Interviewer: The target is a serine aminopeptidase S33 domain-containing protein: MRDDQSTPVRTERLSVPVGSETVVGTVWLPAQEPSGVVVVHPATATPERFYRAFAEHVVGRGLAAVTYDYRGTGRSGDPREHRHLRMRDWMDGDVPAVAAWTRARFPDLPVTAVGHSIGGHAMVLGNGLEGLDRFAVVSSHVADTRTVTPTKEKVRVAAMLHVVGPTISRALGYMPGKKLGIGEDMPAAAMLEWGTWARHRGYFFDDPSMDAPARAASVTQDVLALGASDDSWASPAQMKALTTRLTSATVEHRTYTPEQLGVARIGHHGLLRRSVGGNVWPELVDWLTAPRS

The starting minibinder is: MDEEAFFREIEELRREQERMEKLDEERADRIARKLVELARKYVGDGFKELILAIMRSMGGKPNEELRDALLRHLRES

Here is the predicted structure of the unmutated complex.
């Protein structure tokens, strides 16, 4: 007899206004009162459904989880109708809006967050941190194309981010990421901004309009930076290039190898995929729920 | 020198395409020719596999012109 009582995960739709647009996501709830909340800020072009297994693990630990799609992606809108949305609009708009909504929904619970790639960038820039003692970033990096290895991957990434993606996005008004193998479809302006930052040695730290050095220096939380040794985008060195900017925070780095996890490859997404990184999740959640140092 | 040359050449291609918002057959052909040339020059053995990986991502309506141009120039290399 299969008994649904042994898997009592409830979900609620999340709908958060951001200007005239809307972020859509999911609140994942345990059967009993949650003891806290983990917000998952997604990676570029990564759909909410990718994080389902991690959200279920969080719920299994007695916590609520929040997942969502950035505006103009997935359930949060059609990128063709949101051509103007840039990566900074997600980081400065969507991330803090979802964080604020979460605090309002759970006013008496501790809240923490995991940011995957751009989701971690948003928090490094000071977004979504009100009321948080600590947060984790997963595979968040300074993503200058020149730092990508090996040579074949560097050429592929440069071709895609510097030329192919921008050209297609200008022609179509959106980036067909699924067809190009870089994830979900996204707004044209987000692809163009990603390409612009990827050409800078300091990524968005070399974009004066971002005020990124000052913003990163103001972060005071405890930060855990999780990475994979085989991540061509977020190597340990590229993650350290990001986290050295957190001059007022306490930062811990953890790097996993495929051998340590018993898999052939981790890559940019593997630490949050059950079949690859699932064995890391108990210690990640333990860290997220520990008292501030 | 090799990496500097590559990034100089890719930047020239980027600048050429930056002012153009329309992807037609002629533009797709120019982009494809240069990308195949760069892959061959800087990747060497394995450049065809790289181009094929790029093309696998470009199926469907929005990418057909660039995909078809890549196939033409890959065959000629």

All structures and outcomes here are computed predictions, not measurements.

I'm thinking about glycine 59 to serine for the binder. Is it worth it?

Designer: Probably, yes. A gain in binding is predicted. This loop glycine only grazes target Lys179, whereas serine hydrogen-bonds to it. That seems to outweigh a lost backbone hydrogen bond between binder Ser57 and target Leu180. The variant becomes the baseline.

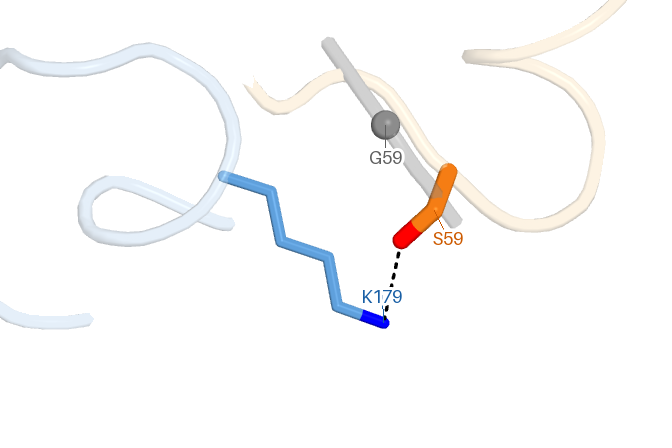
Glycine 59 to serine beside target Lys179, with the old residue gray, the new one orange and the target blue. These views use one predicted model apiece and draw its polar contacts as dashes; only those that persist from model to model count as bonds in the text.

Interviewer: True or false: valine 43 to leucine, with glycine 46 to aspartate, would boost affinity.

Designer: False; predicted affinity goes down, so the baseline stays. In helix 2, Val43 rests against target Lys152 and Val155, and leucine trades Lys152 for Arg156. The loop aspartate forms a salt bridge with Lys152, but binder Leu50 loses target Arg156 and binder Ile54 loses target Met160. Disturbed packing may cost more than the bridge brings.

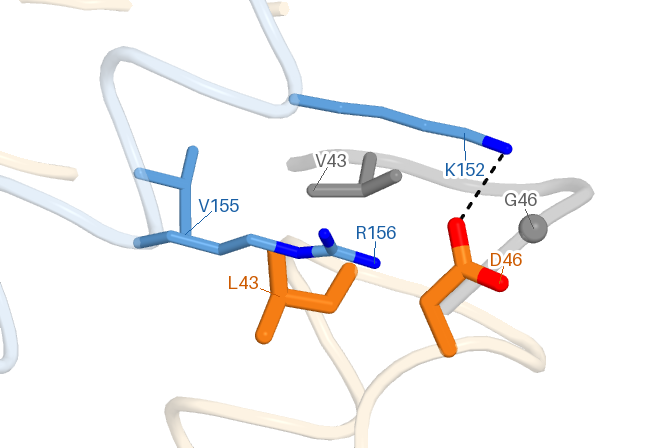
Valine 43 to leucine and glycine 46 to aspartate, with target Lys152, Val155 and Arg156.

Interviewer: Is serine 57 to histidine deleterious to binding?

Designer: Yes, severely so in this prediction, and it is dropped. The loop serine lies against target Lys179. With histidine, the binder cannot be placed reliably, so there are no new contacts to explain the fall.

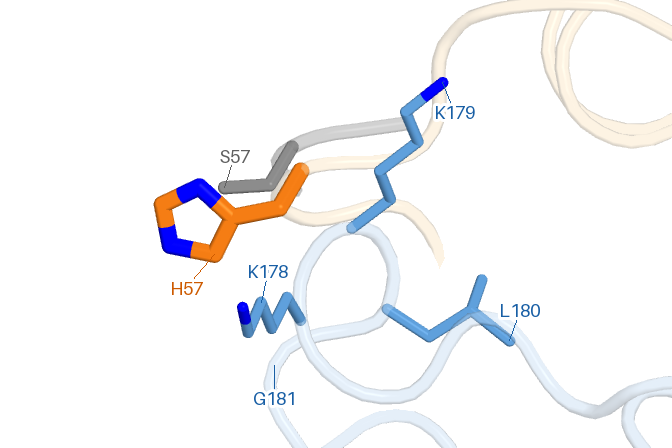
Serine 57 to histidine, with target Lys178, Lys179, Leu180 and Gly181.

Interviewer: With leucine 50 to tryptophan and arginine 56 to glutamine, would you call the binder stronger or weaker?

Designer: Much weaker, as modelled, so neither is kept. In helix 3, Leu50 nestles among target Lys152, Val155 and Arg156, while Arg56 only brushes target Lys179 and Leu180. The variant has no dependable docking. Tryptophan may be too bulky, though the swaps cannot be separated.

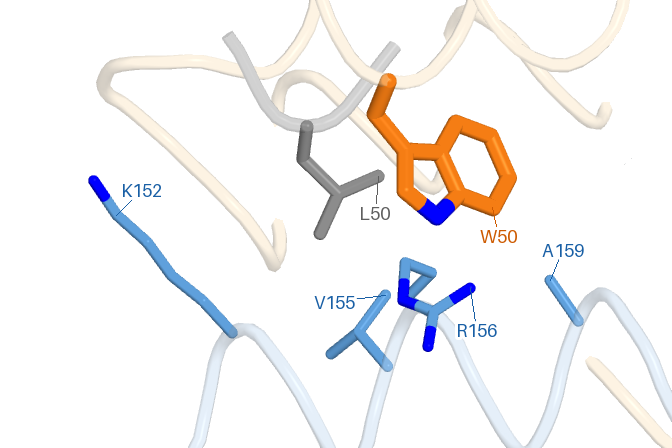
Leucine 50 to tryptophan, with target Lys152, Val155, Arg156 and Ala159.

Interviewer: What about tyrosine 42 to leucine with arginine 56 to aspartate? Worth it?

Designer: Probably not; binding is predicted to fall sharply, and the baseline holds. Tyr42, in helix 2, skims target Thr151 and Val155, and binder Arg56 is similarly peripheral. Such light contacts don't explain why the complex becomes uncertain.

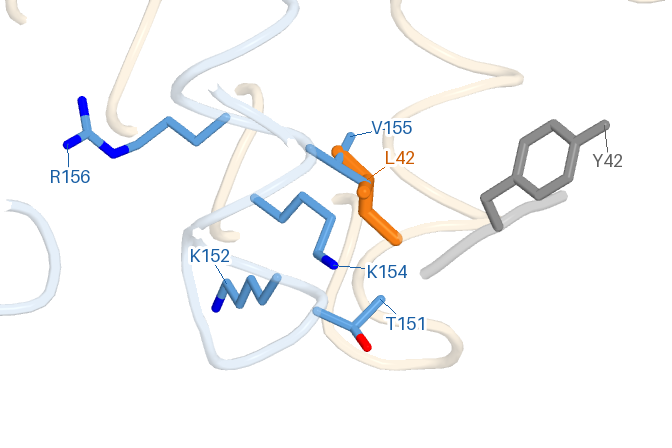
Tyrosine 42 to leucine, overlaid on the baseline pose near target Thr151 and Val155.

Interviewer: True or false: leucine 50 to glutamate would raise affinity.

Designer: False; computed affinity drops steeply, so leucine stays. Glutamate still touches target Lys152 and forms a salt bridge with Arg156, but gives up Val155. Binder Ile54 also loses target Met160. I infer that nonpolar packing matters more here than pairing with the nearby positive charges.

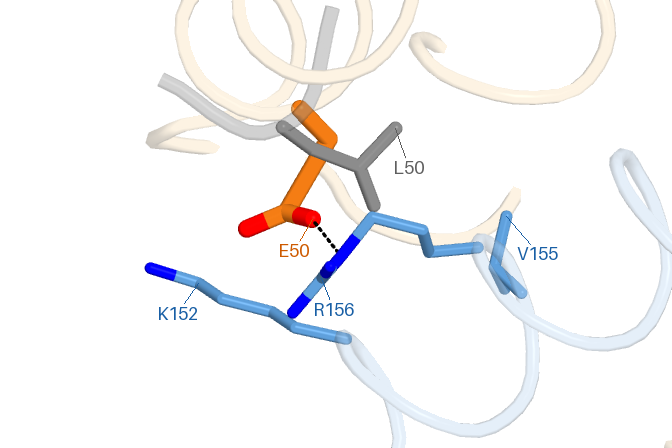
Leucine 50 to glutamate, with target Lys152, Val155 and Arg156.

Interviewer: Is glutamate 18 to histidine, with tyrosine 42 to threonine, deleterious?

Designer: Yes, it is predicted to be very harmful, with no trustworthy binding arrangement, and both are discarded. Glu18, in helix 1, scarcely reaches target Arg170, and binder Tyr42 is also marginal. Both variants replacing that tyrosine fare badly, so it might support the binder's fold, but each carries another swap.

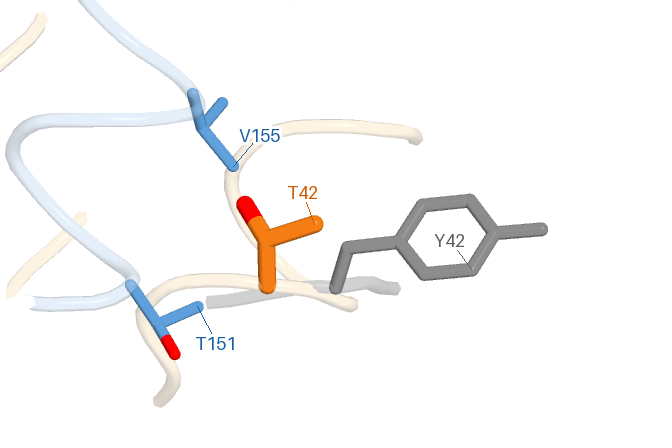
Tyrosine 42 to threonine, overlaid on the baseline pose near target Thr151 and Val155.

Interviewer: Would leucine 23 to threonine plus valine 43 to tryptophan make a stronger or weaker binder?

Designer: Far weaker by prediction, leaving the baseline unchanged. Leu23, in a loop, leans on target Thr167, and binder Val43 on target Lys152 and Val155. The new contacts are uncertain. Both larger residues at position 43 accompany losses, suggesting limited room, although neither appears alone.

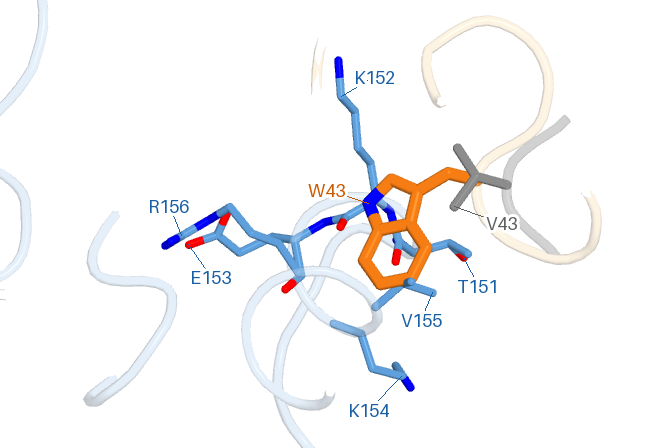
Valine 43 to tryptophan, overlaid on the baseline pose near target Lys152, Val155 and Arg156.

Interviewer: I'm considering glutamate 3 to asparagine. Worth it?

Designer: Probably not; binding is expected to fall, so it is set aside. Glu3, in helix 1, lies along target Lys154 and forms a salt bridge with it. Neutral asparagine offers only a hydrogen bond, which suggests the negative charge matters.

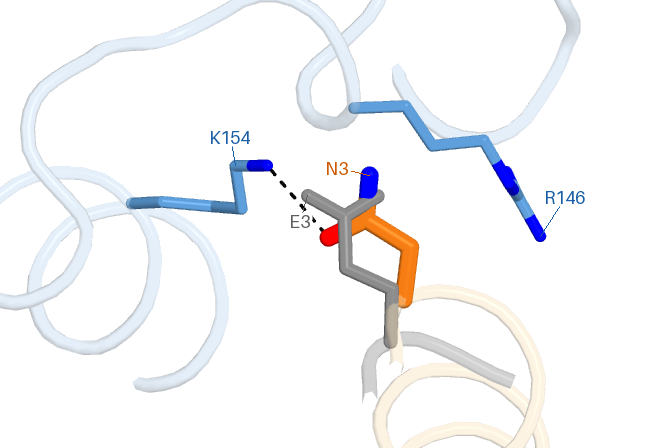
Glutamate 3 to asparagine, with target Arg146 and Lys154.

Interviewer: True or false: glutamate 3 to aspartate, with leucine 50 to valine, would boost affinity.

Designer: True, predicted affinity goes up, and both join the baseline. Aspartate preserves the packing and salt bridge with target Lys154. Valine, smaller but still nonpolar, keeps target Lys152 and Arg156 while releasing Val155. Binder Ser57 regains its backbone bond to target Leu180 and binder Leu66 meets target Val164, although binder Ser59 loses its bond to target Lys179. The shorter side chains may let the binder settle differently, but neither earns sole credit.

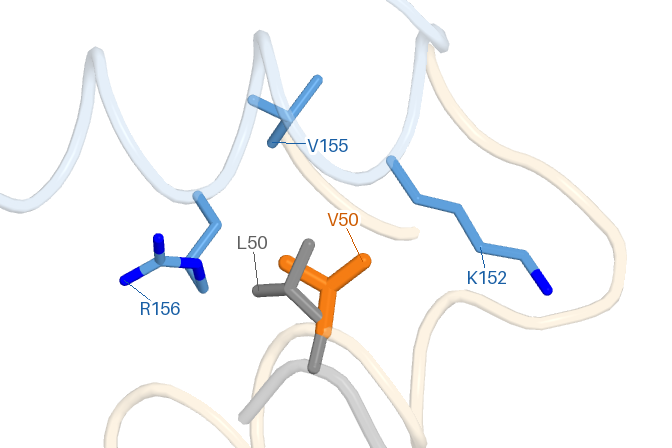
Leucine 50 to valine, with target Lys152, Val155 and Arg156.

Interviewer: Is phenylalanine 7 to glutamate, with isoleucine 10 to tyrosine, deleterious?

Designer: Yes, a large loss is predicted, and neither carries forward. In helix 1, Phe7 contacts target Thr145, Arg146, Lys154, Ala158 and His162, while Ile10 meets target His162 and Val163. The variant finds no convincing placement. Replacing a well-packed ring with a charge, while enlarging its neighbor, plausibly spoils this patch.

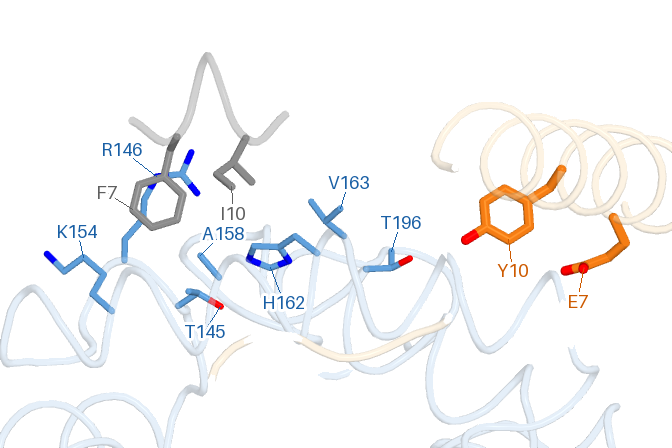
Phenylalanine 7 to glutamate and isoleucine 10 to tyrosine, overlaid on the baseline pose near target Arg146, Lys154, His162 and Val163.

Interviewer: With glutamate 21 to threonine and glycine 46 to aspartate, is the binder stronger or weaker?

Designer: Neither; predicted binding is comparable, so the baseline stands. Both sit in loops. Glu21 grazes target Arg170 and Ala171, and threonine grazes only Ala171. Aspartate makes fuller contact with target Lys152 than glycine does, but forms no salt bridge this time.

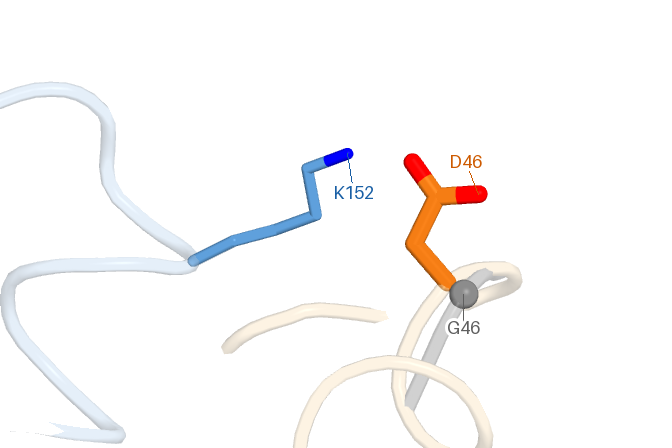
Glycine 46 to aspartate, with target Lys152.

Interviewer: How about serine 57 to histidine with asparagine 63 to isoleucine? Worth it?

Designer: Probably, yes. A large gain in binding is predicted, and both enter the baseline. Asn63, in helix 4, hardly engages the target, whereas isoleucine fits against its Ile168, Leu172, Pro176 and Lys179, a largely hydrophobic patch. Histidine gives up serine's hydrogen bonding to target Leu180 but rests against Leu180 and Gly181. Since histidine alone fares badly on an earlier baseline, its effect seems to depend on context. Isoleucine's packing is a plausible contributor, but no variant isolates it.

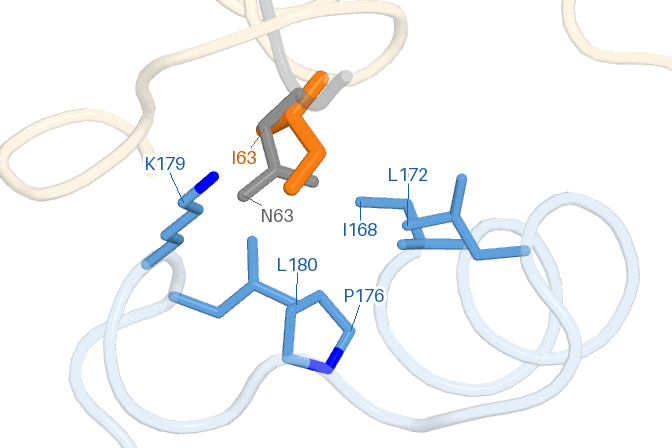
Asparagine 63 to isoleucine, with target Ile168, Leu172, Pro176, Lys179 and Leu180.

Interviewer: True or false: phenylalanine 47 to histidine, with histidine 57 to phenylalanine, would improve affinity.

Designer: False; predicted affinity plunges, the docking becomes unreliable, and the baseline remains. Phe47, in helix 3, has no consistent target contact, so it may serve the fold. Phenylalanine at 57 removes a polar ring beside target Leu180 and Gly181. Either swap could be responsible.

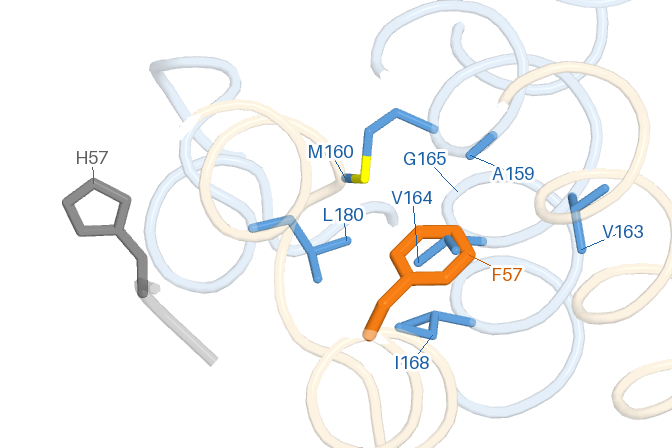
Histidine 57 to phenylalanine, overlaid on the baseline pose with target Met160, Val164, Ile168 and Leu180.

Interviewer: Is leucine 35 to glycine deleterious?

Designer: Yes, strongly so in the prediction, and leucine is retained. This helix 2 residue only skims target Ala159 and Val164, as glycine does Ala159 and Val163. Yet the binder shifts, its Phe7 losing target Thr145 and its Glu11 losing a salt bridge to target Arg199. Glycine may loosen the helix and the core behind the interface.

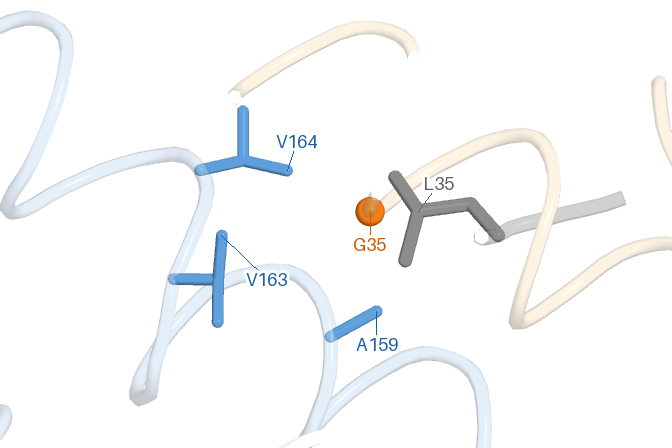
Leucine 35 to glycine, with target Ala159, Val163 and Val164.

Interviewer: Which design comes out best overall?

Designer: The one carrying Asp3, Val50, His57, Ser59 and Ile63, with a confidently modelled interface and far better predicted binding than the start: MDDEAFFREIEELRREQERMEKLDEERADRIARKLVELARKYVGDGFKEVILAIMRHMSGKPIEELRDALLRHLRES

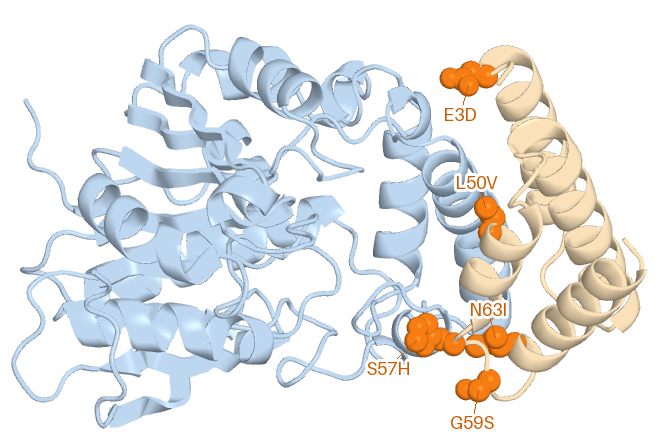
The whole final complex, target pale blue and binder pale orange, with side chains that differ from the start as orange spheres.

Interviewer: What does this target want from a binder?

Designer: The predictions favor nonpolar packing bordered by acidic residues. Binder Phe6, Phe7, Ile10 and Leu13 cover the target helix from Lys154 to Val163. Binder Asp3, Glu11, Glu18 and Glu49 pair with target Lys154, Arg199, Arg170 and Lys152, respectively. Compact hydrophobic side chains suit binder positions 43 and 50. Near the target's Leu172 and Leu180, the favored combination is binder Ile63 with His57, while binder Met58 bonds backbone to backbone with target Lys179.

They argue against losing the charge at binder position 3, putting glutamate at 50 or glycine at 35, and introducing His57 alone. Less certainly, because the swaps come paired, they discourage bulk at 43 or 50 and replacing the aromatics at 7, 42 and 47.